Reading the interface of a minibinder against a Chloroherpeton protein

The target is the developmental myosin heavy chain neonatal-like protein of Chloroherpeton thalassium, or possibly one domain of it. Its site spans two helical stretches and the loop between them, and faces a 63-residue minibinder with two helices. All structures and changes in binding described here come from computation, not measurement.

Target sequence: MILGKMQETNTSLQPKNRNQGISKDVAKKQLTRLSNQIDKLVEEVKQLREEKKALQGEISRLSEQVAIASKELVQTESLVKKVIDFCESSHLLDEFPPVIFTHEEKLLIRQRITQVLERIDIELQRL

Starting binder: MPNEGETPEERVERLERKLRKKTYLEMARFILKAAKKNISNPEIVRRLLDLALESMEEAEKLD

Folding the sequences together gives this model.
Amino acid sequence: MILGKMQETNTSLQPKNRNQGISKDVAKKQLTRLSNQIDKLVEEVKQLREEKKALQGEISRLSEQVAIASKELVQTESLVKKVIDFCESSHLLDEFPPVIFTHEEKLLIRQRITQVLERIDIELQRL
Amino acid sequence: MPNEGETPEERVERLERKLRKKTYLEMARFILKAAKKNISNPEIVRRLLDLALESMEEAEKLD
């Protein structure tokens, strides 16, 4: 940019005293500002690296909790299947002398079961 | 995002409790429906109601 004047910066013109003196002071201040900016960027990178490590730890813990929950769901499903298989094989239980519900008892029990089911459905919707 | 209210660890614990509670409630619901289908067999109904009660009690522990 200033190249058109460089050869004209002979020893006889402003080239020596003013440019060097002012340039040293300005350059020193600019280097200090750059150093401060670099220090800030280094601190920001350090903080971002710490946050990244924390997020990676959170992902690992969430993945472990999902795996535990999945295992519990499989165990619960196995228990439910055993209950269903028990009910479907109840022809062996039909050989027991039956204590038979009266019609009134069946209606009452059905009503109570329905009331609990409604309450369960409400709690499931809140989840 | 702000770091207000809940740590990541607290969020994981809360979500885990919700999932476990949902599992026990769904299990209780399934068992109770099976009890209705088997209403004519008192021993089956009794065993199923006992299992459903146990599942409900586990769900209540997770509040």

Every mutation is in the binder, and each mutant is built from and compared with the current lead, initially the starting design.

What happens with R11K, R20L and E43L? In helix 1, R11 and R20 form salt bridges with target E58 and E72, respectively, while E43 in helix 2 has no steady partner. The mutant outperforms the start in silico by a wide margin and becomes the current lead. Both bridges fade to glancing contacts, but L43 meets target C87, and binder L15 and L19 gain contacts around target L62, Q65 and V66. Added nonpolar packing may outweigh the bridges, though no single mutation can be credited.

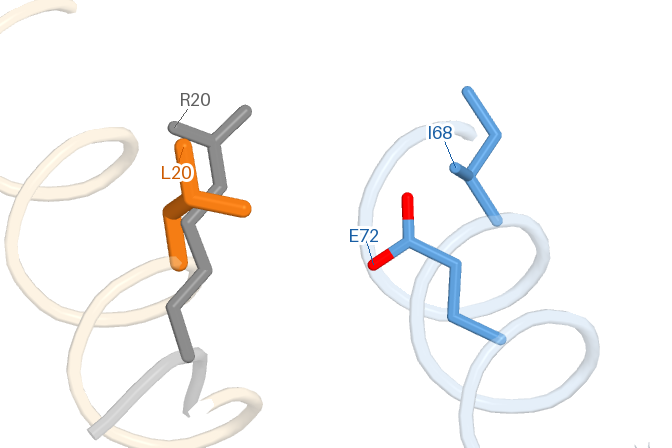
R20L beside target I68 and E72, with the old side chain gray, the new one orange and target residues blue, as in all close-ups. Only one of the repeated predictions is pictured each time, with dashes for its possible hydrogen bonds; a bond that most other predictions lack is treated as absent in the text.

How do E26V and S40E fare? E26 in helix 1 rests against target L124, and loop residue S40 hydrogen-bonds to target K106. The mutant roughly ties the current lead in silico and is not kept. V26 adds target L73 and E40 forms a salt bridge with K106, but lost contacts with target E123 and L127 may offset these gains.

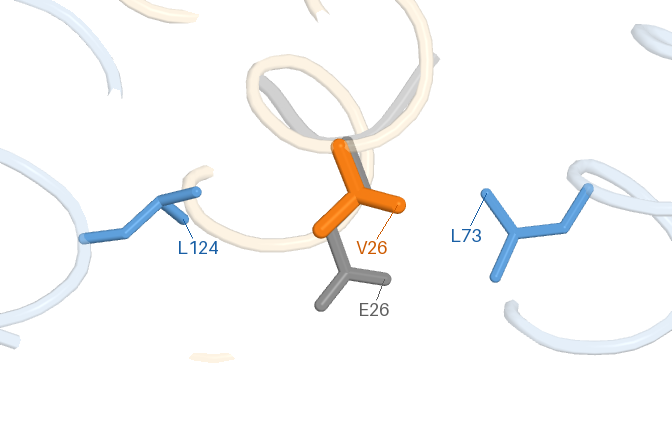
E26V with target L73 and L124.

What does I44T do? I44 in helix 2 lies against target I84 and C87. This mutant underperforms in silico. T44 holds no steady contact, the binder shifts, and its distant V12 and L15 lose their hold on the target. Threonine is probably too small and polar to anchor this end.

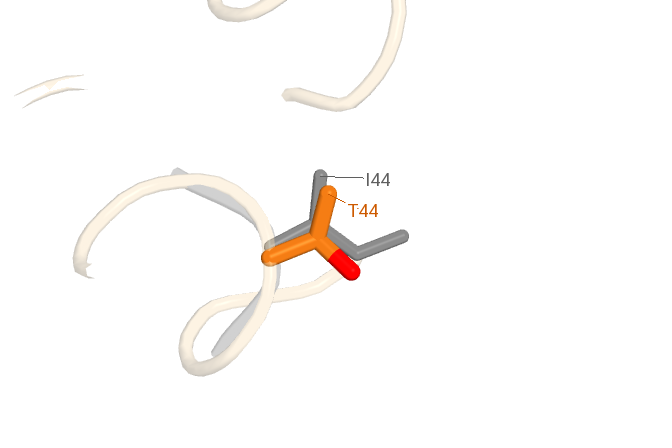
I44T, with the old binder laid onto the new pose and no target residue near enough to draw.

What follows from L19G with S40G? L19 in helix 1 covers target Q65 and V66, and S40 bonds to target K106. In silico, the pair underperforms the current lead. G19 loses steady contact, G40 only brushes target I100 and K106, and the binder moves. Glycine removes side chains and tends to loosen helices, so either lost contact or added flexibility could be responsible.

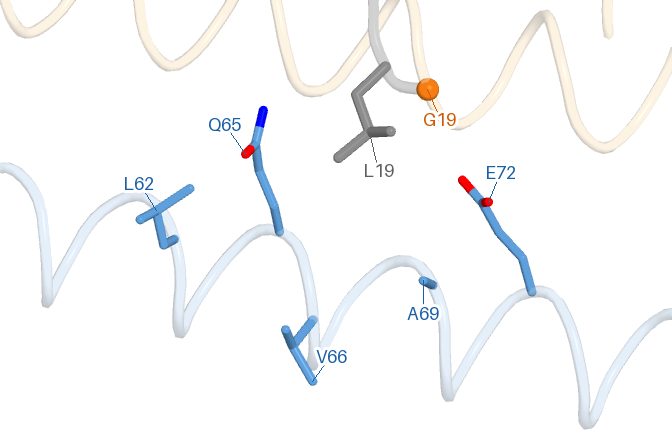
L19G with target L62, Q65, V66, A69 and E72.

How does M27Q compare? M27 in helix 1 touches target L73 and T76. The mutant outperforms the current lead in silico and takes its place. Q27 stays against T76 and now hydrogen-bonds to it, while binder E26 picks up L73. An amide plausibly suits the threonine hydroxyl better than methionine does.

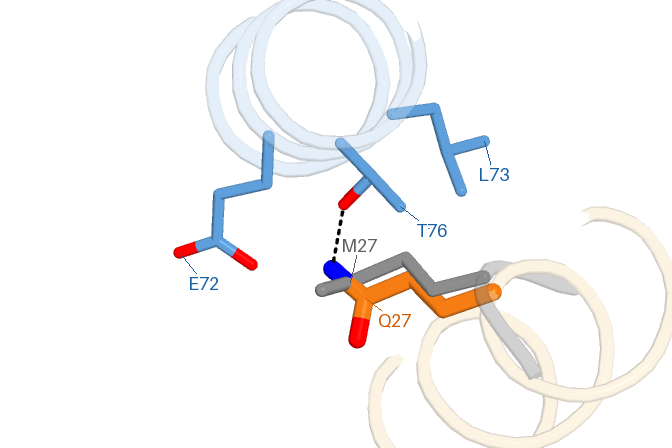
M27Q with target E72, L73 and T76.

What comes of P8H, F30R and L48M? In helix 1, P8 grazes target E58 and F30 lies on target E77 and V80; in helix 2, L48 contacts target V80 and V83. The combination underperforms in silico. H8 settles against E58, M48 adds target I84, and R30 trades V80 for target L73 and a salt bridge with E77. These contacts do not explain the decline, though partly burying arginine's charge could be costly.

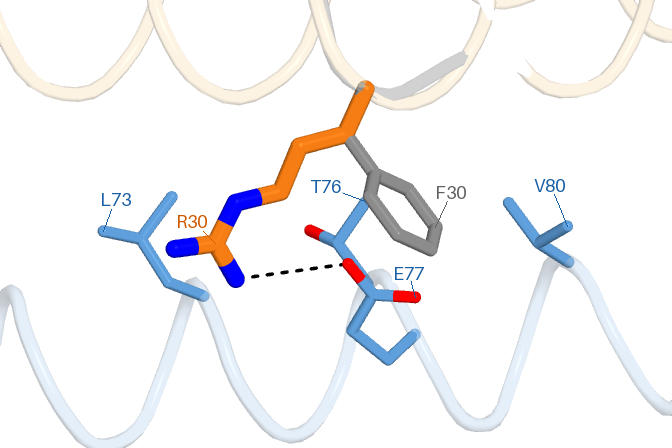
F30R with target L73, T76, E77 and V80.

And F30M with R47T? F30 again starts on target E77 and V80, and R47 in helix 2 leans on target V83. Outperforming the current lead in silico, this mutant replaces it. M30 lies along target L73, T76 and E77, and T47 retains V83. Flexible, uncharged methionine may fit this stretch better than a rigid ring, but its share cannot be separated from that of R47T.

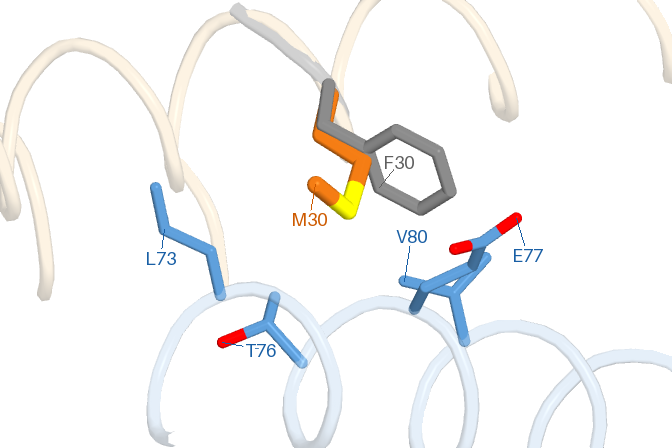
F30M with target L73, T76, E77 and V80.

What is the effect of K36E and I44M? K36 in helix 1 lies across target R110 and I113 and hydrogen-bonds to target T114, while I44 meets target I84 and C87. The mutant underperforms severely in silico. E36 keeps R110, with a backbone hydrogen bond, but loses I113 and T114; binder L32 also loses I113. M44 keeps its partners. Poorer coverage of nonpolar I113 is one possible cause, although the changed shape at 44 may also matter.

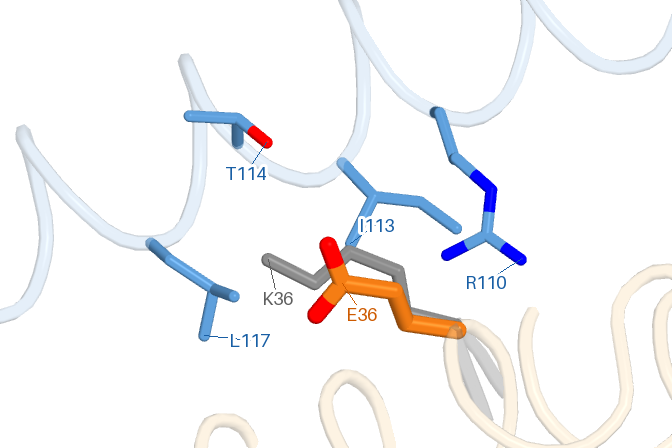
K36E with target R110, I113, T114 and L117.

Where do Q27R and A28S leave the design? In helix 1, Q27 touches target L73 and bonds to target T76, and A28 skims target I120. The result is about level in silico, so the current lead stands. R27 keeps the T76 bond and exchanges L73 for a salt bridge with target E72, while S28 remains marginal. The hydrogen bond shared by glutamine and arginine may be what counts.

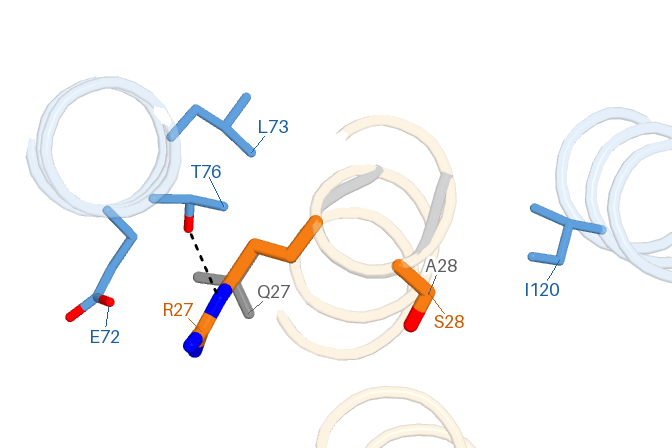
Q27R and A28S with target E72, L73, T76 and I120.

What does L25A change? L25 in helix 1 sits against target E123 and L124. On its own, this mutation underperforms in silico. A25 reaches only L124, and binder R29 loses its contact with that leucine. A methyl group probably leaves too much of this surface uncovered.

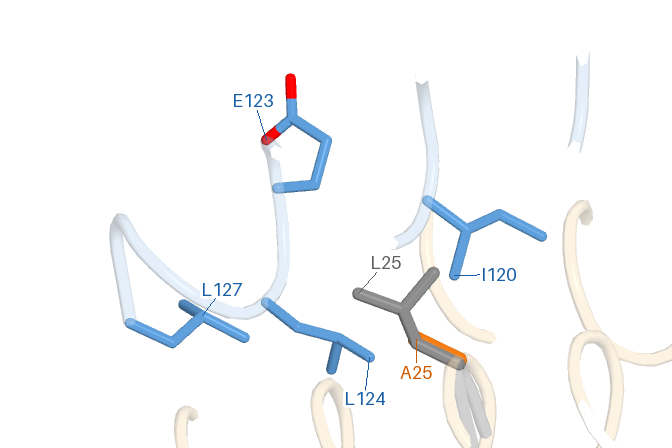
L25A with target I120, E123, L124 and L127.

How does K36L fare? K36 contacts target R110 and I113 and bonds to target T114. The mutant roughly matches the current lead in silico and is set aside. L36 preserves both packing contacts without the hydrogen bond. Lysine's hydrocarbon stem therefore seems more important than its charged tip, consistent with glutamate's loss of I113 earlier.

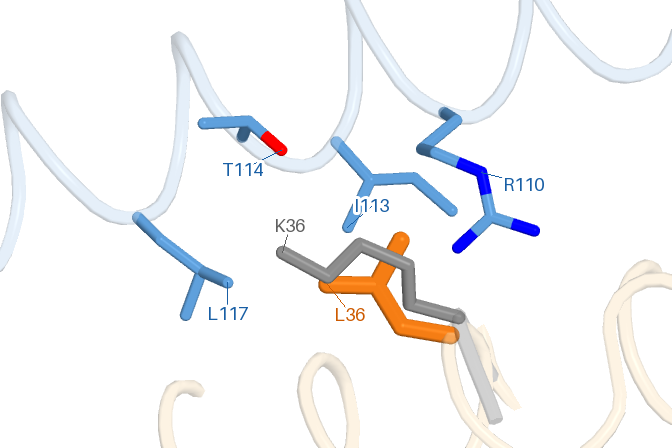
K36L with target R110, I113, T114 and L117.

What about K21Q? K21 in helix 1 touches L127, the target's last residue. Little changes in silico, and the current lead stays. Q21 maintains that contact, although binder K22 loses its own with L127. A positive charge appears unnecessary at 21.

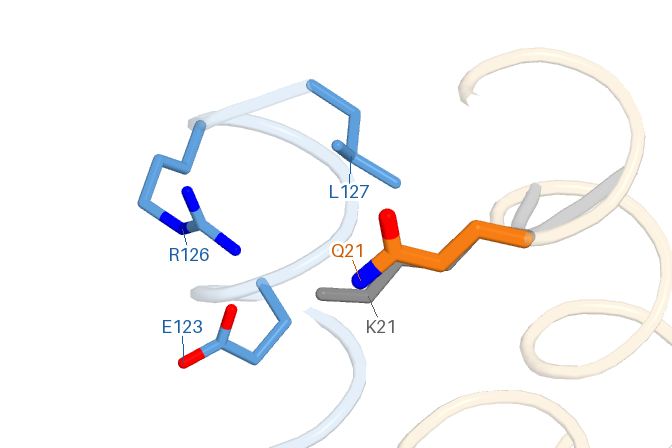
K21Q with target E123, R126 and L127.

What happens when K18V, L25D and R29Y are combined? In helix 1, K18 grazes target L127 and L25 contacts target E123 and L124. R29 lies over target L117, I120 and L124 and forms a salt bridge with target D121. The mutant drastically underperforms in silico. It cannot be placed reliably on the target, so its contacts are unknown. Aspartate would put negative charge beside E123, and tyrosine cannot form the D121 bridge, but both explanations are tentative.

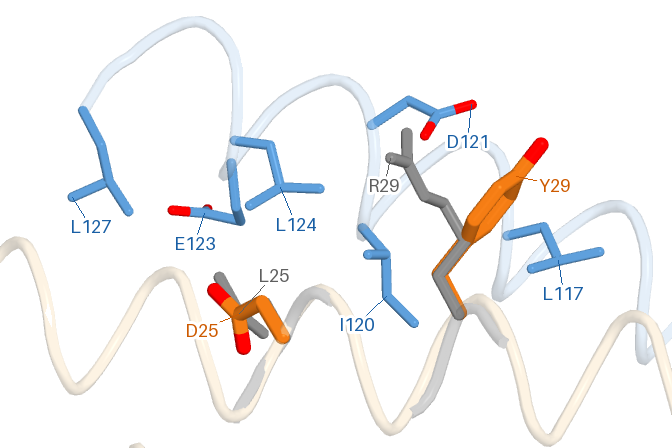
R29Y and L25D, laid onto the current lead's pose, with target L117, I120, D121, E123, L124 and L127.

How does K21L compare? The lysine's partner is again target L127. In silico the mutant is about even with the current lead, which is retained. L21 keeps the contact and binder K18 also reaches L127, while binder M56 loses target V116. Charged, polar and nonpolar residues all perform similarly at 21, suggesting a permissive edge position.

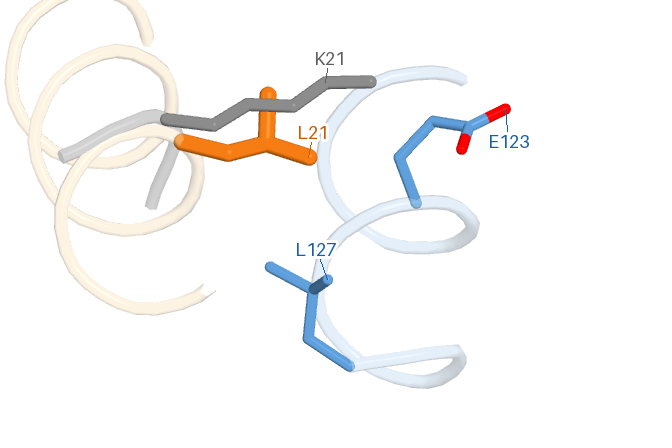
K21L with target E123 and L127.

What do L15V, L32R and P42M do together? In helix 1, L15 touches target L62, and L32 covers target I113, V116 and L117. P42 in helix 2 nestles against the target loop at V99, I100 and F101. This mutant underperforms by a wide margin in silico. V15 keeps L62, R32 loses I113, and M42 contacts only target F101 and I109; the binder's loop also releases target K106. Charge in the nonpolar patch at 32 is a likely culprit, though it is not tested alone.

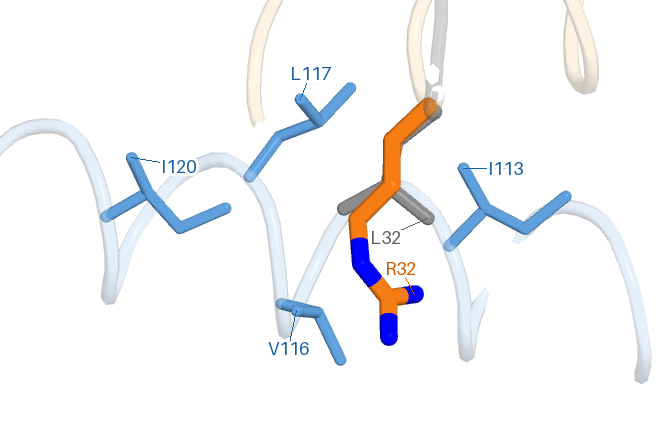
L32R with target I113, V116, L117 and I120.

What results from P8K and I39V? P8 lightly contacts target E58, and loop residue I39 rests on target K106, I109 and R110. The pair performs about as well as the current lead in silico and is not adopted. K8 forms a salt bridge with target E51, while the shorter V39 loses I109. Gain and loss may cancel, or both may be minor.

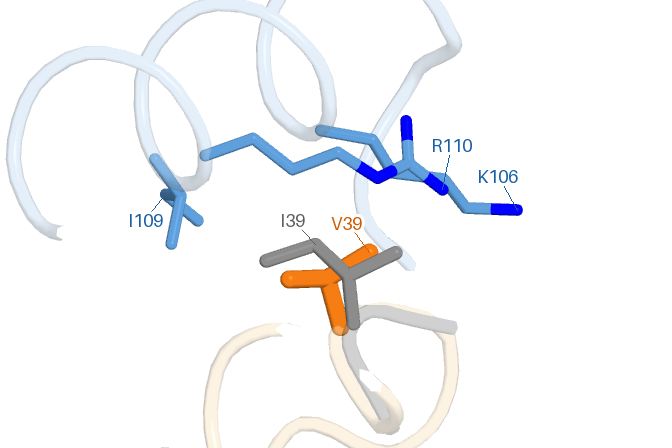
I39V with target K106, I109 and R110.

What does I44Y bring? I44 sits on target I84 and C87. In silico, the mutant underperforms heavily. Y44 keeps both partners, adds target E88 and hydrogen-bonds to the backbone of I84 and E88. However, binder M30 loses target L73 and T76, and binder L48 loses target V83. The bulky ring may pry neighboring surfaces apart; alongside I44T, this suggests a narrow size preference.

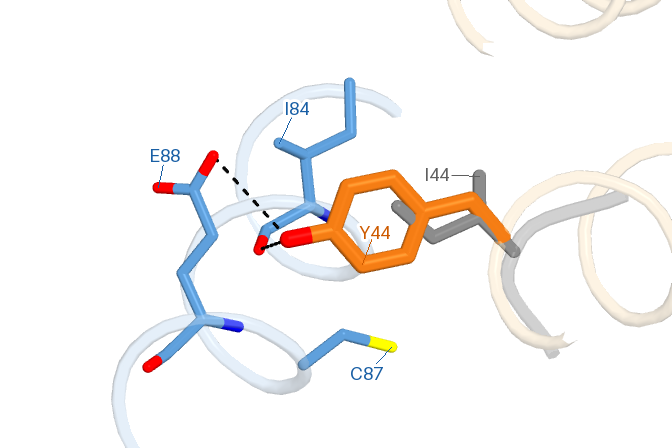
I44Y with target I84, C87 and E88.

How do V12T and P42F fare? V12 in helix 1 contacts target E58, R61 and L62, and P42 meets target V99, I100 and F101. The mutant is on a par with the current lead in silico and does not replace it. Similarly shaped T12 keeps its partners and adds a hydrogen bond to E58, while F42 gives up I100. Both positions appear to allow some variation.

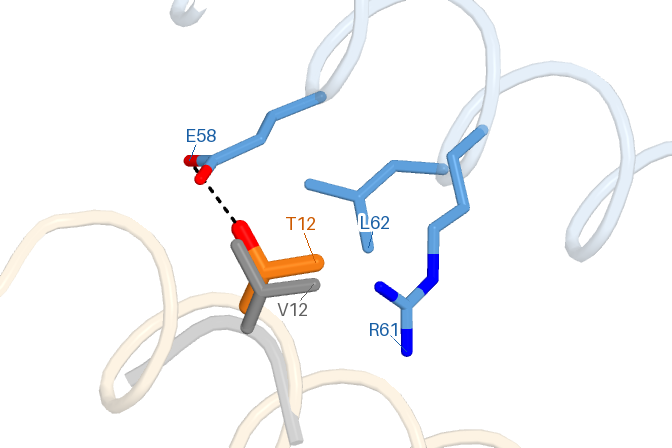
V12T with target E58, R61 and L62.

The best design overall carries R11K, R20L, M27Q, F30M, E43L and R47T. It far outperforms the start in silico, and its interface is predicted with confidence.

Final binder: MPNEGETPEEKVERLERKLLKKTYLEQARMILKAAKKNISNPLIVRTLLDLALESMEEAEKLD

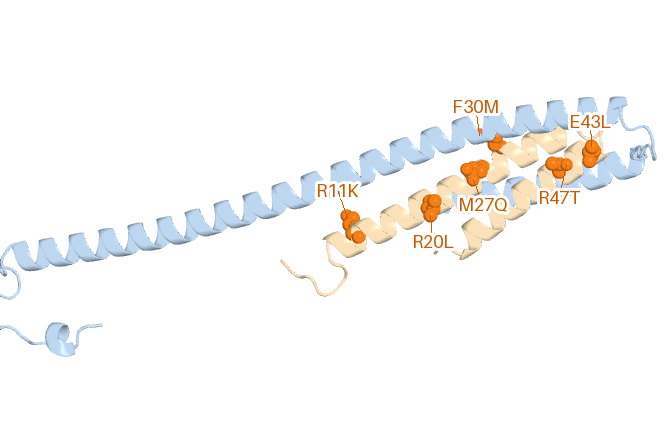
The final complex, with the target pale blue, the binder pale orange and side chains that differ from the start as orange spheres.

The predictions favor a long, mostly nonpolar interface along both target helices. Single mutations support isoleucine at binder position 44 against target I84 and C87, leucine at 25 against target E123 and L124, and a hydrogen-bonding side chain such as glutamine at 27 facing target T76. Position 36 needs hydrocarbon bulk over target I113, from lysine or leucine. Less directly, combined mutations favor binder L19, L32 and L43 for packing, M30 along target L73 to E77, and R29 paired with target D121. Binder position 21 is forgiving.

The predictions argue against shrinking 25 or putting threonine or tyrosine at 44 and, less certainly, against glycine at 19, acids at 25 or 36, and arginine at 30 or 32. Extra salt bridges bring no clear predicted gain and appear to be a poor substitute for close packing.